# A minibinder at the surface of an N6-adenine methyltransferase

The target was an N6-adenine methyltransferase from Chlorarachniophyceae.

Target sequence: MEGKESKKRNKFLLRTKEDGDLNQYWYSLNTIDAMVKEVMENAKVCAFLSTPSVYFSLPKKSELRTNSKVFDLDKRFKKDPGFVEYDFNKPDEIPKEIHGKFDYVVIDPPFITEEVLTLYAKAAKLLLQEEGKILISTLVENAAIVKKLYGGMPCKFQPSIPKLVYQYNFYTNYEASALKETNPEIAG

Starting binder sequence: MRKLTPAEKRLVKSLAEALEENKNDREAQKEIKEEYYNAFARMSGEKNRKKAKKFFQKKFKEYRRENQ

Predicted complex (target, then binder):
Amino acid sequence: MEGKESKKRNKFLLRTKEDGDLNQYWYSLNTIDAMVKEVMENAKVCAFLSTPSVYFSLPKKSELRTNSKVFDLDKRFKKDPGFVEYDFNKPDEIPKEIHGKFDYVVIDPPFITEEVLTLYAKAAKLLLQEEGKILISTLVENAAIVKKLYGGMPCKFQPSIPKLVYQYNFYTNYEASALKETNPEIAG
Amino acid sequence: MRKLTPAEKRLVKSLAEALEENKNDREAQKEIKEEYYNAFARMSGEKNRKKAKKFFQKKFKEYRRENQ
């Protein structure tokens, strides 16, 4: 069988090994595909906070990919024109020329304490225009924190993260489209 | 001594279950432990991985004694 669908693979996942020193845990391919569909359906200019696997999985020639930026400490990505060096401890160092420019933010912090979630919420507030949309993935036990900080509510689609030994939810501050359906990899 | 959060308690219990499922595979047990140590460091926010590992090991030992 020869064709695009029989050869569908993710170049980011094939080429980019998780860096344990940065607490990187990649989503499964099917989870990335669902996230890309959600963002493509709901965003025109997205800030990807510590979510390079999703950013680099956007269709390369799409307007969304061209307009969006990825915020990370991982210098492997520094040559991409959308790369912004981002230390989550220092949200005020985000360049002021891009404040308020995003209609959507995707967030997956490398630490999942309320302190770190608060710092990411600050970064999101700086970056988002009014009525901006948020997709955040974090621990299922963080639901109350996410509601408080982000206005986020859990999605039915739970992320599959093969190497992570605890369970996440996705949370959005709007009614999800692709993520309103169950993840077949998390049948439970 | 700091108490574990509910999520941290669930992680301790999950480690015990994973080790029992792999009780006859020493290499798998070693890998499983390292995954859980890293998961605990990430969950607790402790940036000193050696400190996080020691604390988690202590709590795991306490769990095992209480659930013998």

All structures and binding outcomes described here came from computed predictions, and none was measured.

## The helices facing V165 and Y166

Trial 1 made the mutation A39V in helix 2 of the binder, where the alanine rested against the target's Y166. The predicted verdict was that binding worsened greatly. The variant could not be placed on the target with confidence, so its contacts were unknown. Valine branches close to the backbone, and the likely explanation was that it took up more room than Y166 allowed. The starting sequence remained the best design so far.

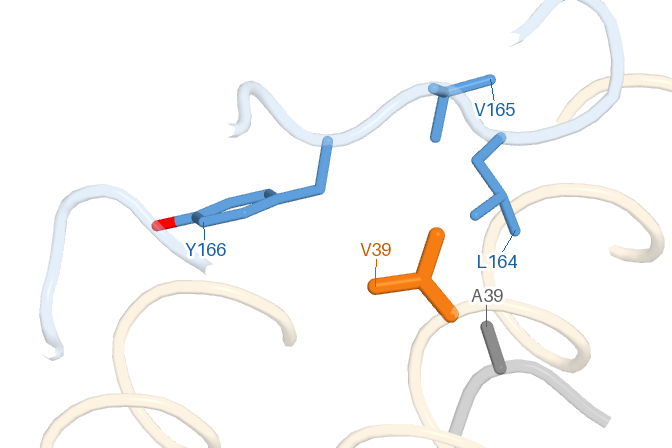
The binder's A39V near target L164, V165 and Y166, with the old side chain in gray, the new one in orange and target residues in blue. Here and below, any dashes link polar atoms that lie close in one sampled model; the description keeps to bonds found in a majority of the models.

Trial 2 introduced S14L in helix 1, replacing a serine that had no lasting contact with the target. As a result, predicted affinity decreased, and no reliable bound arrangement emerged. The serine's contacts did not explain the loss, although a purely hydrophobic side chain may have suited this spot less well than a polar one. The mutation was dropped.

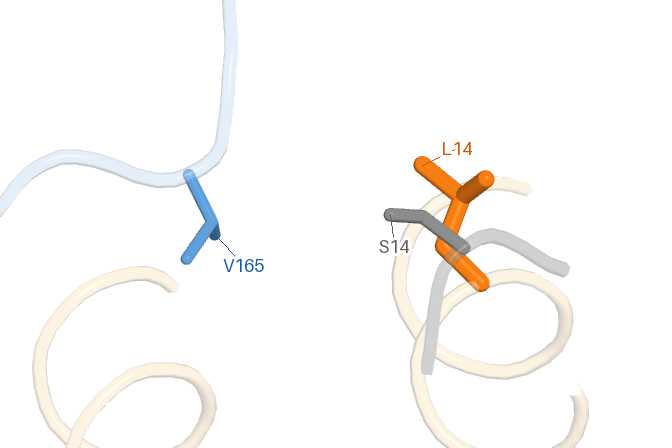
The binder's S14L shown with target V165.

## Helix 2 and the surrounding contacts

Trial 3 combined R10L/N38D/R42D. In helix 1, R10 formed a salt bridge with the target's E141, while N38 in helix 2 only grazed the target's Y25. Nearby, R42 lay against target Y25 and P110, made a salt bridge with D108, and hydrogen-bonded to Y166, Y168 and the backbone of P109 and P110. The combination seemed to hurt predicted binding severely, and it was discarded.

The variant's position on the target was uncertain. Aspartate at 42 would bring negative charge toward an acid and backbone carbonyls, and leucine at 10 could not pair with glutamate. Either could have mattered, but the trial did not separate the mutations.

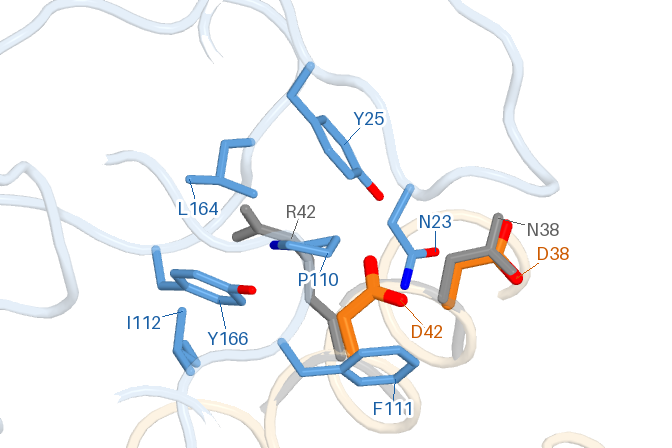
The binder's R42D and N38D, overlaid on the earlier design's pose, with target N23, Y25, P110, F111, I112, L164 and Y166.

Trial 4 tested N38H/A39F/G45E. The binder's N38 brushed target Y25, A39 sat against Y166, and G45, in the loop after helix 2, lightly touched F111 and T113. With these mutations, the modelled complex seemed far more loosely bound, and it had no dependable geometry. A phenyl ring at 39 fitted the crowding explanation suggested by valine, though the histidine or the loss of a flexible loop glycine could also have contributed. None was retained.

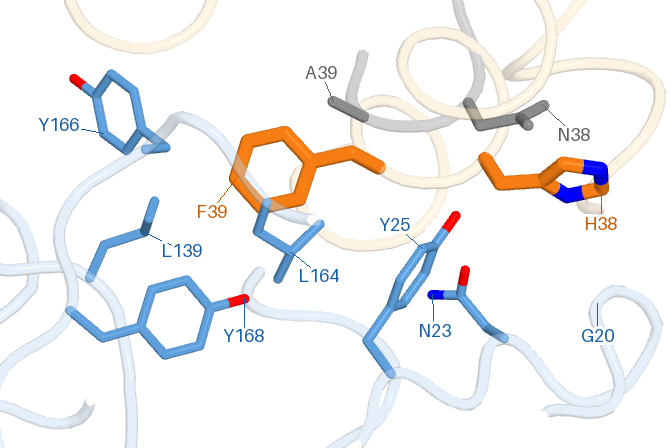
The binder's A39F and N38H among target G20, N23, Y25, L139, L164, Y166 and Y168.

Trial 5 brought together L11A/A39V/R49K. The binder's L11 made glancing contact with target V165 and Y166, and A39 met Y166. From helix 3, R49 hydrogen-bonded to the target's N23 and the backbone of G20. In this model, the mutations appeared to leave the binder much worse at binding the target, with no trustworthy placement, and the set was rejected. Because A39V had caused a large predicted loss alone, the result said little about its companions.

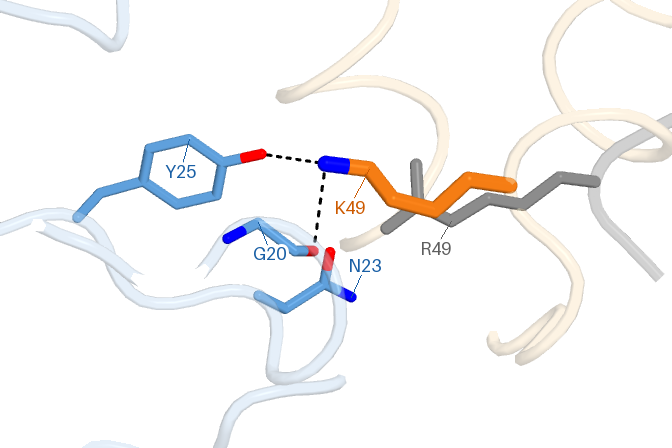
The binder's R49K beside target G20, N23 and Y25.

Trial 6 applied A41L/M43W/G45Q. The binder's A41 skimmed target F111, G45 skimmed F111 and T113, and M43 nestled against I112, L139 and Y166. The computed verdict was again that binding worsened sharply, and the binding mode was unresolved. Methionine can bend to follow a hydrophobic surface, whereas tryptophan's rigid rings may not have fitted. That remained an inference, since the other mutations came with it, and the starting design stood.

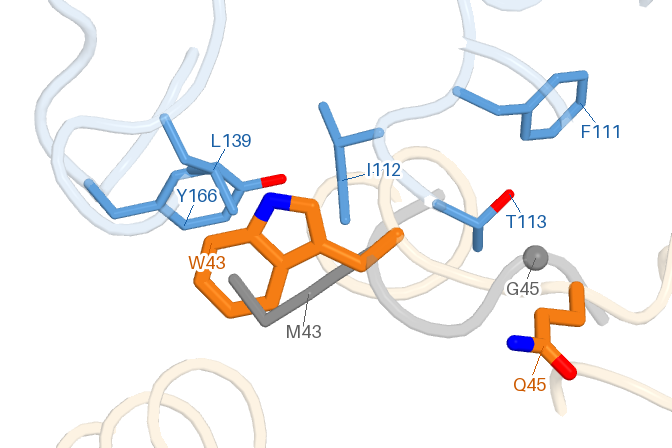
The binder's M43W and G45Q with target F111, I112, T113, L139 and Y166.

Trial 7 made A7R/R42Y/M43F. In helix 1, A7 leaned on the target's E141. R42 held its polar network around target D108, P109, P110, Y166 and Y168, and M43 covered I112, L139 and Y166. As a result of the mutations, predicted affinity fell steeply, and no convincing complex was found. Tyrosine removed the positive charge at 42, and phenylalanine put another rigid ring at 43. Both were plausible causes, as was the added bulk at 7, and all were abandoned.

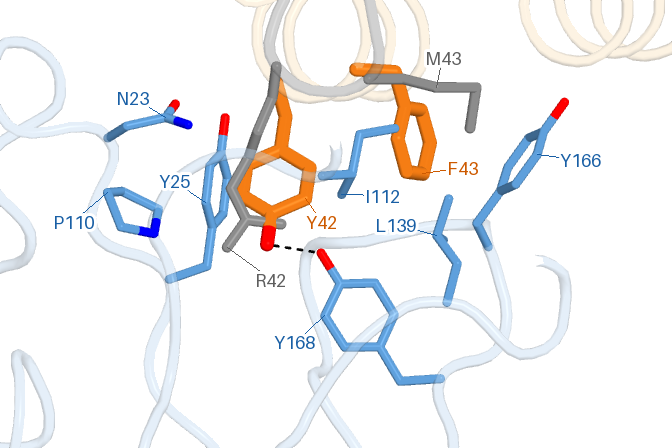
The binder's R42Y and M43F amid target N23, Y25, P110, I112, L139, Y166 and Y168.

Trial 8 tested A41M, at the helix 2 alanine that only just reached the target's F111. The mutation seemed not to matter for predicted binding. Methionine likewise made only marginal contact with F111, suggesting that this position had room to spare but little to grip. Elsewhere, the binder's R42 gained a backbone-to-backbone hydrogen bond with target I112, while R49 lost its bonds to G20 and N23. The alanine was kept.

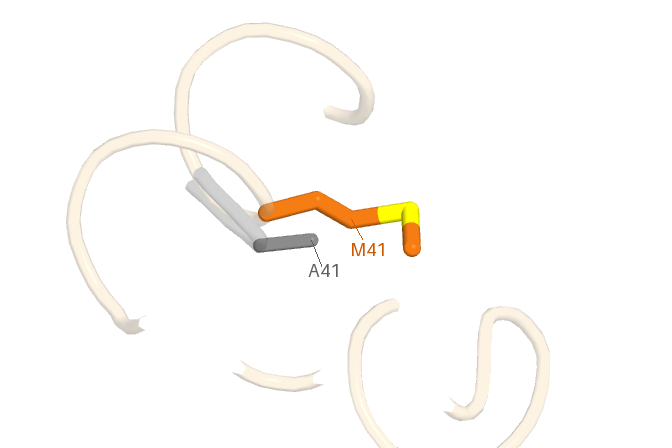
The binder's A41M, with no target residue close enough to be drawn.

## The polar sites at G20 and P109

Trial 9 examined R49K alone, changing the helix 3 arginine that hydrogen-bonded to the target's N23 and G20 backbone. With this mutation, the predicted complex seemed more tightly bound, and the variant became the best design so far.

Lysine kept the bond to G20 but not the one to N23, so the contacts offered no clear account of the gain. Its compact charged tip may have fitted more easily than arginine's broad guanidinium group. The result also showed how a favorable mutation could be hidden in an unfavorable set, as in trial 5.

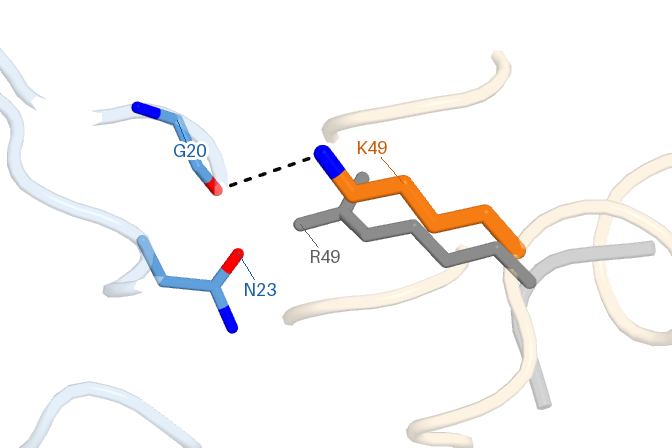
The binder's R49K next to target G20 and N23.

Trial 10 added R42K. In the best design so far, this arginine lay against target N23, Y25 and P110, paired with D108, and hydrogen-bonded to Y166, Y168 and the backbone of P109 and P110. In the model, the mutation appeared to leave the binder far better at binding the target, and it was carried forward with R49K.

Lysine rested against target Y25 and L164, preserved the hydrogen bonds to P109, P110 and Y168, and made a backbone-to-backbone bond with I112. It gave up the D108 salt bridge and the bond to Y166. Meanwhile, the binder's A39 and M43 gained backbone hydrogen bonds to Y166, and M43 lost its packing with I112. The slimmer cation probably let helix 2 settle more comfortably while still satisfying the target's carbonyls. The salt bridge had evidently been dispensable in the model.

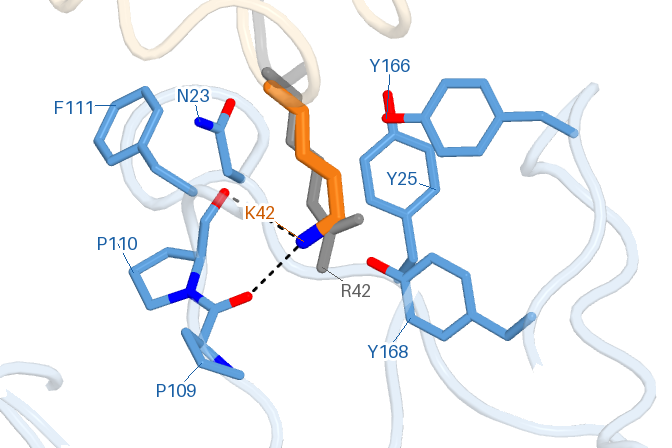
The binder's R42K surrounded by target N23, Y25, P109, P110, F111, Y166 and Y168.

Trial 11 made K49V. With K42 now in place, the binder's K49 hydrogen-bonded to both the target's G20 backbone and N23. The predicted verdict was that binding worsened markedly, and the variant could not be reliably positioned. Valine is short and has no side-chain donor, so it presumably could not supply the polar reach that arginine and lysine both offered. Lysine stayed.

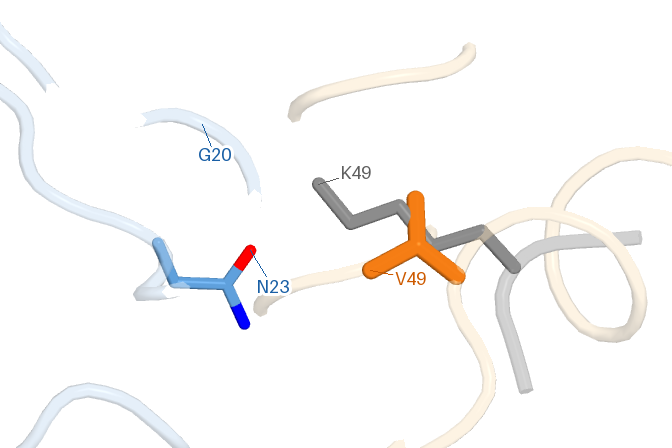
The binder's K49V opposite target G20 and N23.

## The loop at F111 and the flanking helices

Trial 12 reversed a charge with K47E, in the binder loop where lysine lay against the target's F111. Predicted affinity held at about the same level. Glutamate maintained the contact with F111, which suggested that the ring was meeting the hydrocarbon stretch of the side chain and was indifferent to the charge at its end. The mutation was not adopted.

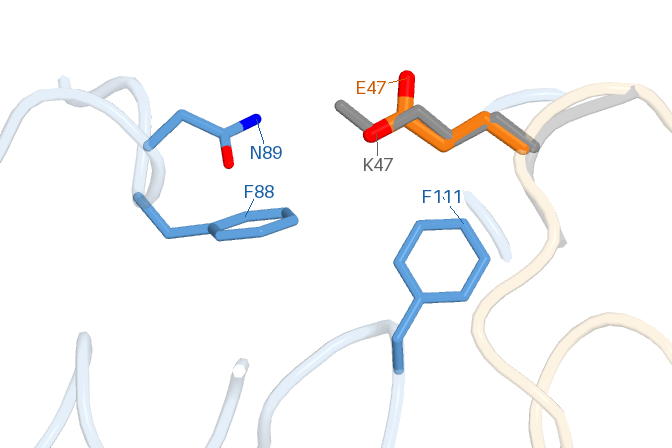
The binder's K47E near target F88, N89 and F111.

Trial 13 combined A7K/Y36M/S44Q. The binder's A7 abutted target E141, while in helix 2, Y36 rested on V165 and S44 grazed T113. The set seemed to hurt predicted binding badly, leaving no credible bound structure, and it was set aside. Lysine might have been expected to pair with E141, but like arginine in trial 7, it may have been too long for a spot that alanine already filled. Losing the ring at 36 or enlarging residue 44 could equally have been responsible.

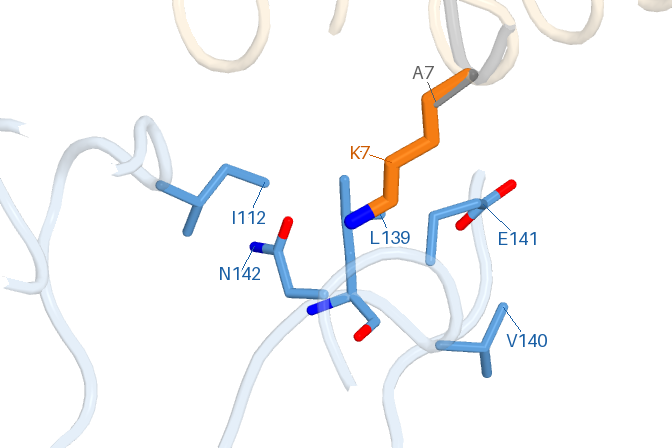
The binder's A7K, superimposed on the earlier design's pose, with target I112, L139, V140, E141 and N142.

Trial 14 tried K47R, returning to the loop lysine that touched the target's F111. With this mutation, the modelled complex seemed about as tightly bound as before. Arginine also lay against F111, supporting the inference that various long side chains could provide this contact. The best design so far kept its lysine.

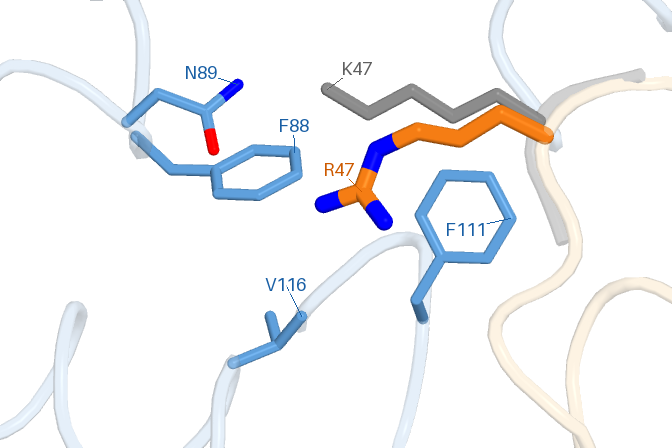
The binder's K47R alongside target F88, N89, F111 and V116.

Trial 15 introduced S14Q/Y36H/A39G. The binder's S14 had no persistent partner, Y36 sat against target V165, and A39 both touched Y166 and hydrogen-bonded to it through the backbone. In this model, the mutations appeared to leave the binder better at binding the target, and all three entered the best design so far.

Q14 reached the backbone of target V165 with a new hydrogen bond, which leucine's side chain could not have formed. H36 preserved the contact with V165 using a smaller ring. G39 lost the side-chain packing but kept the backbone bond to Y166, consistent with a site that had little space. Elsewhere, the binder's R10 ceased to pack against E141, though their salt bridge survived. The gain could not be assigned to any single mutation.

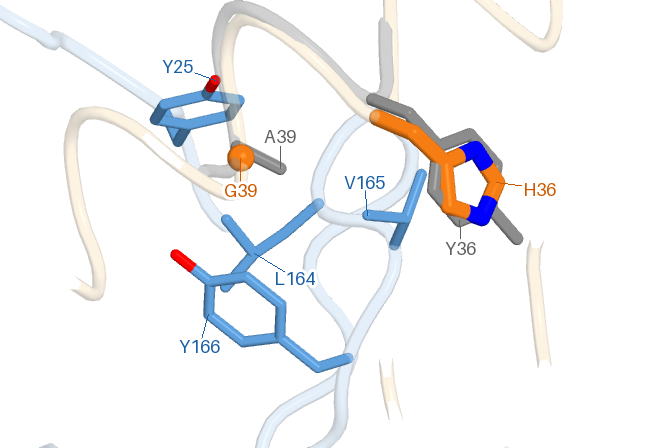
The binder's A39G and Y36H with target Y25, L164, V165 and Y166.

Trial 16 made E46M, at a loop glutamate that only brushed the target's F111. The computed verdict was that binding stayed essentially steady. Methionine touched F111 just as faintly, so the position probably lay too far toward the rim for added hydrophobicity to count. The glutamate was retained.

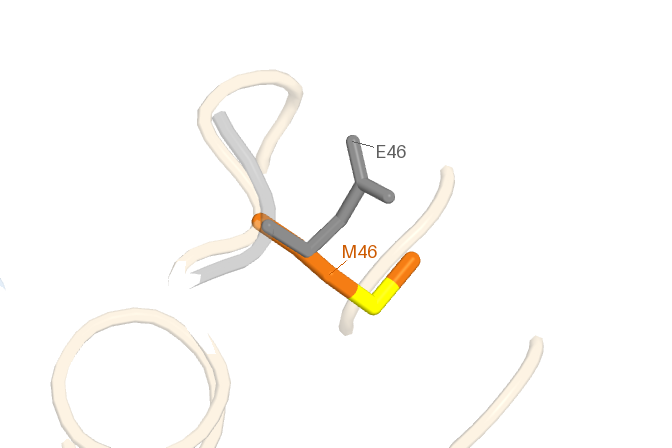
The binder's E46M, with no target residue near enough to appear.

## The interface as a whole

The best design overall was that of trial 15, carrying S14Q/Y36H/A39G/R42K/R49K. It was predicted to bind far better than the starting design, with a confidently modelled interface.

Final binder sequence: MRKLTPAEKRLVKQLAEALEENKNDREAQKEIKEEHYNGFAKMSGEKNKKKAKKFFQKKFKEYRRENQ

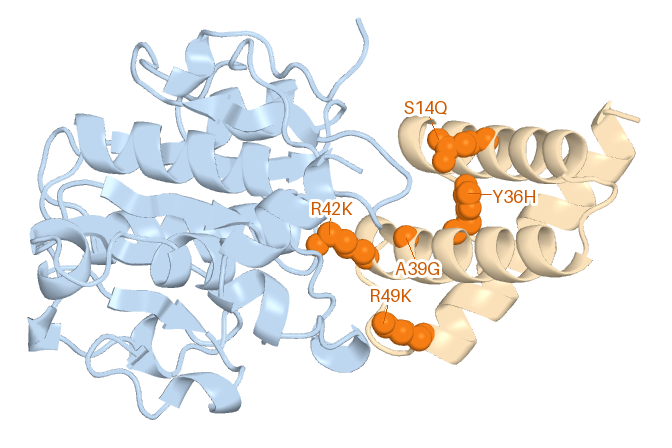
The whole final complex, with the target in pale blue, the binder in pale orange and the side chains that differ from the start as orange spheres.

The predictions favored lysine over arginine at binder positions 42 and 49. K42 anchored helix 2 through the target's P109, P110, I112 and Y168, while K49 reached G20 and N23. Around target Y166, they favored a very small residue at 39, with the flexible M43 covering L139 and Y166 and with L11 alongside. Target V165 accepted a ring at 36 and a hydrogen-bond donor at 14, although H36, Q14 and G39 were only tested together. A7 and R10 met target E141, and positions 41, 46 and 47 tolerated the changes tried near F111.

The clearest things to avoid were valine at 39 or 49 and leucine at 14, each predicted to weaken binding on its own. Evidence from combined mutations also cautioned, less firmly, against aspartate or tyrosine at 42, aromatic rings at 39 or 43, long basic residues at 7, and replacing the loop glycine at 45.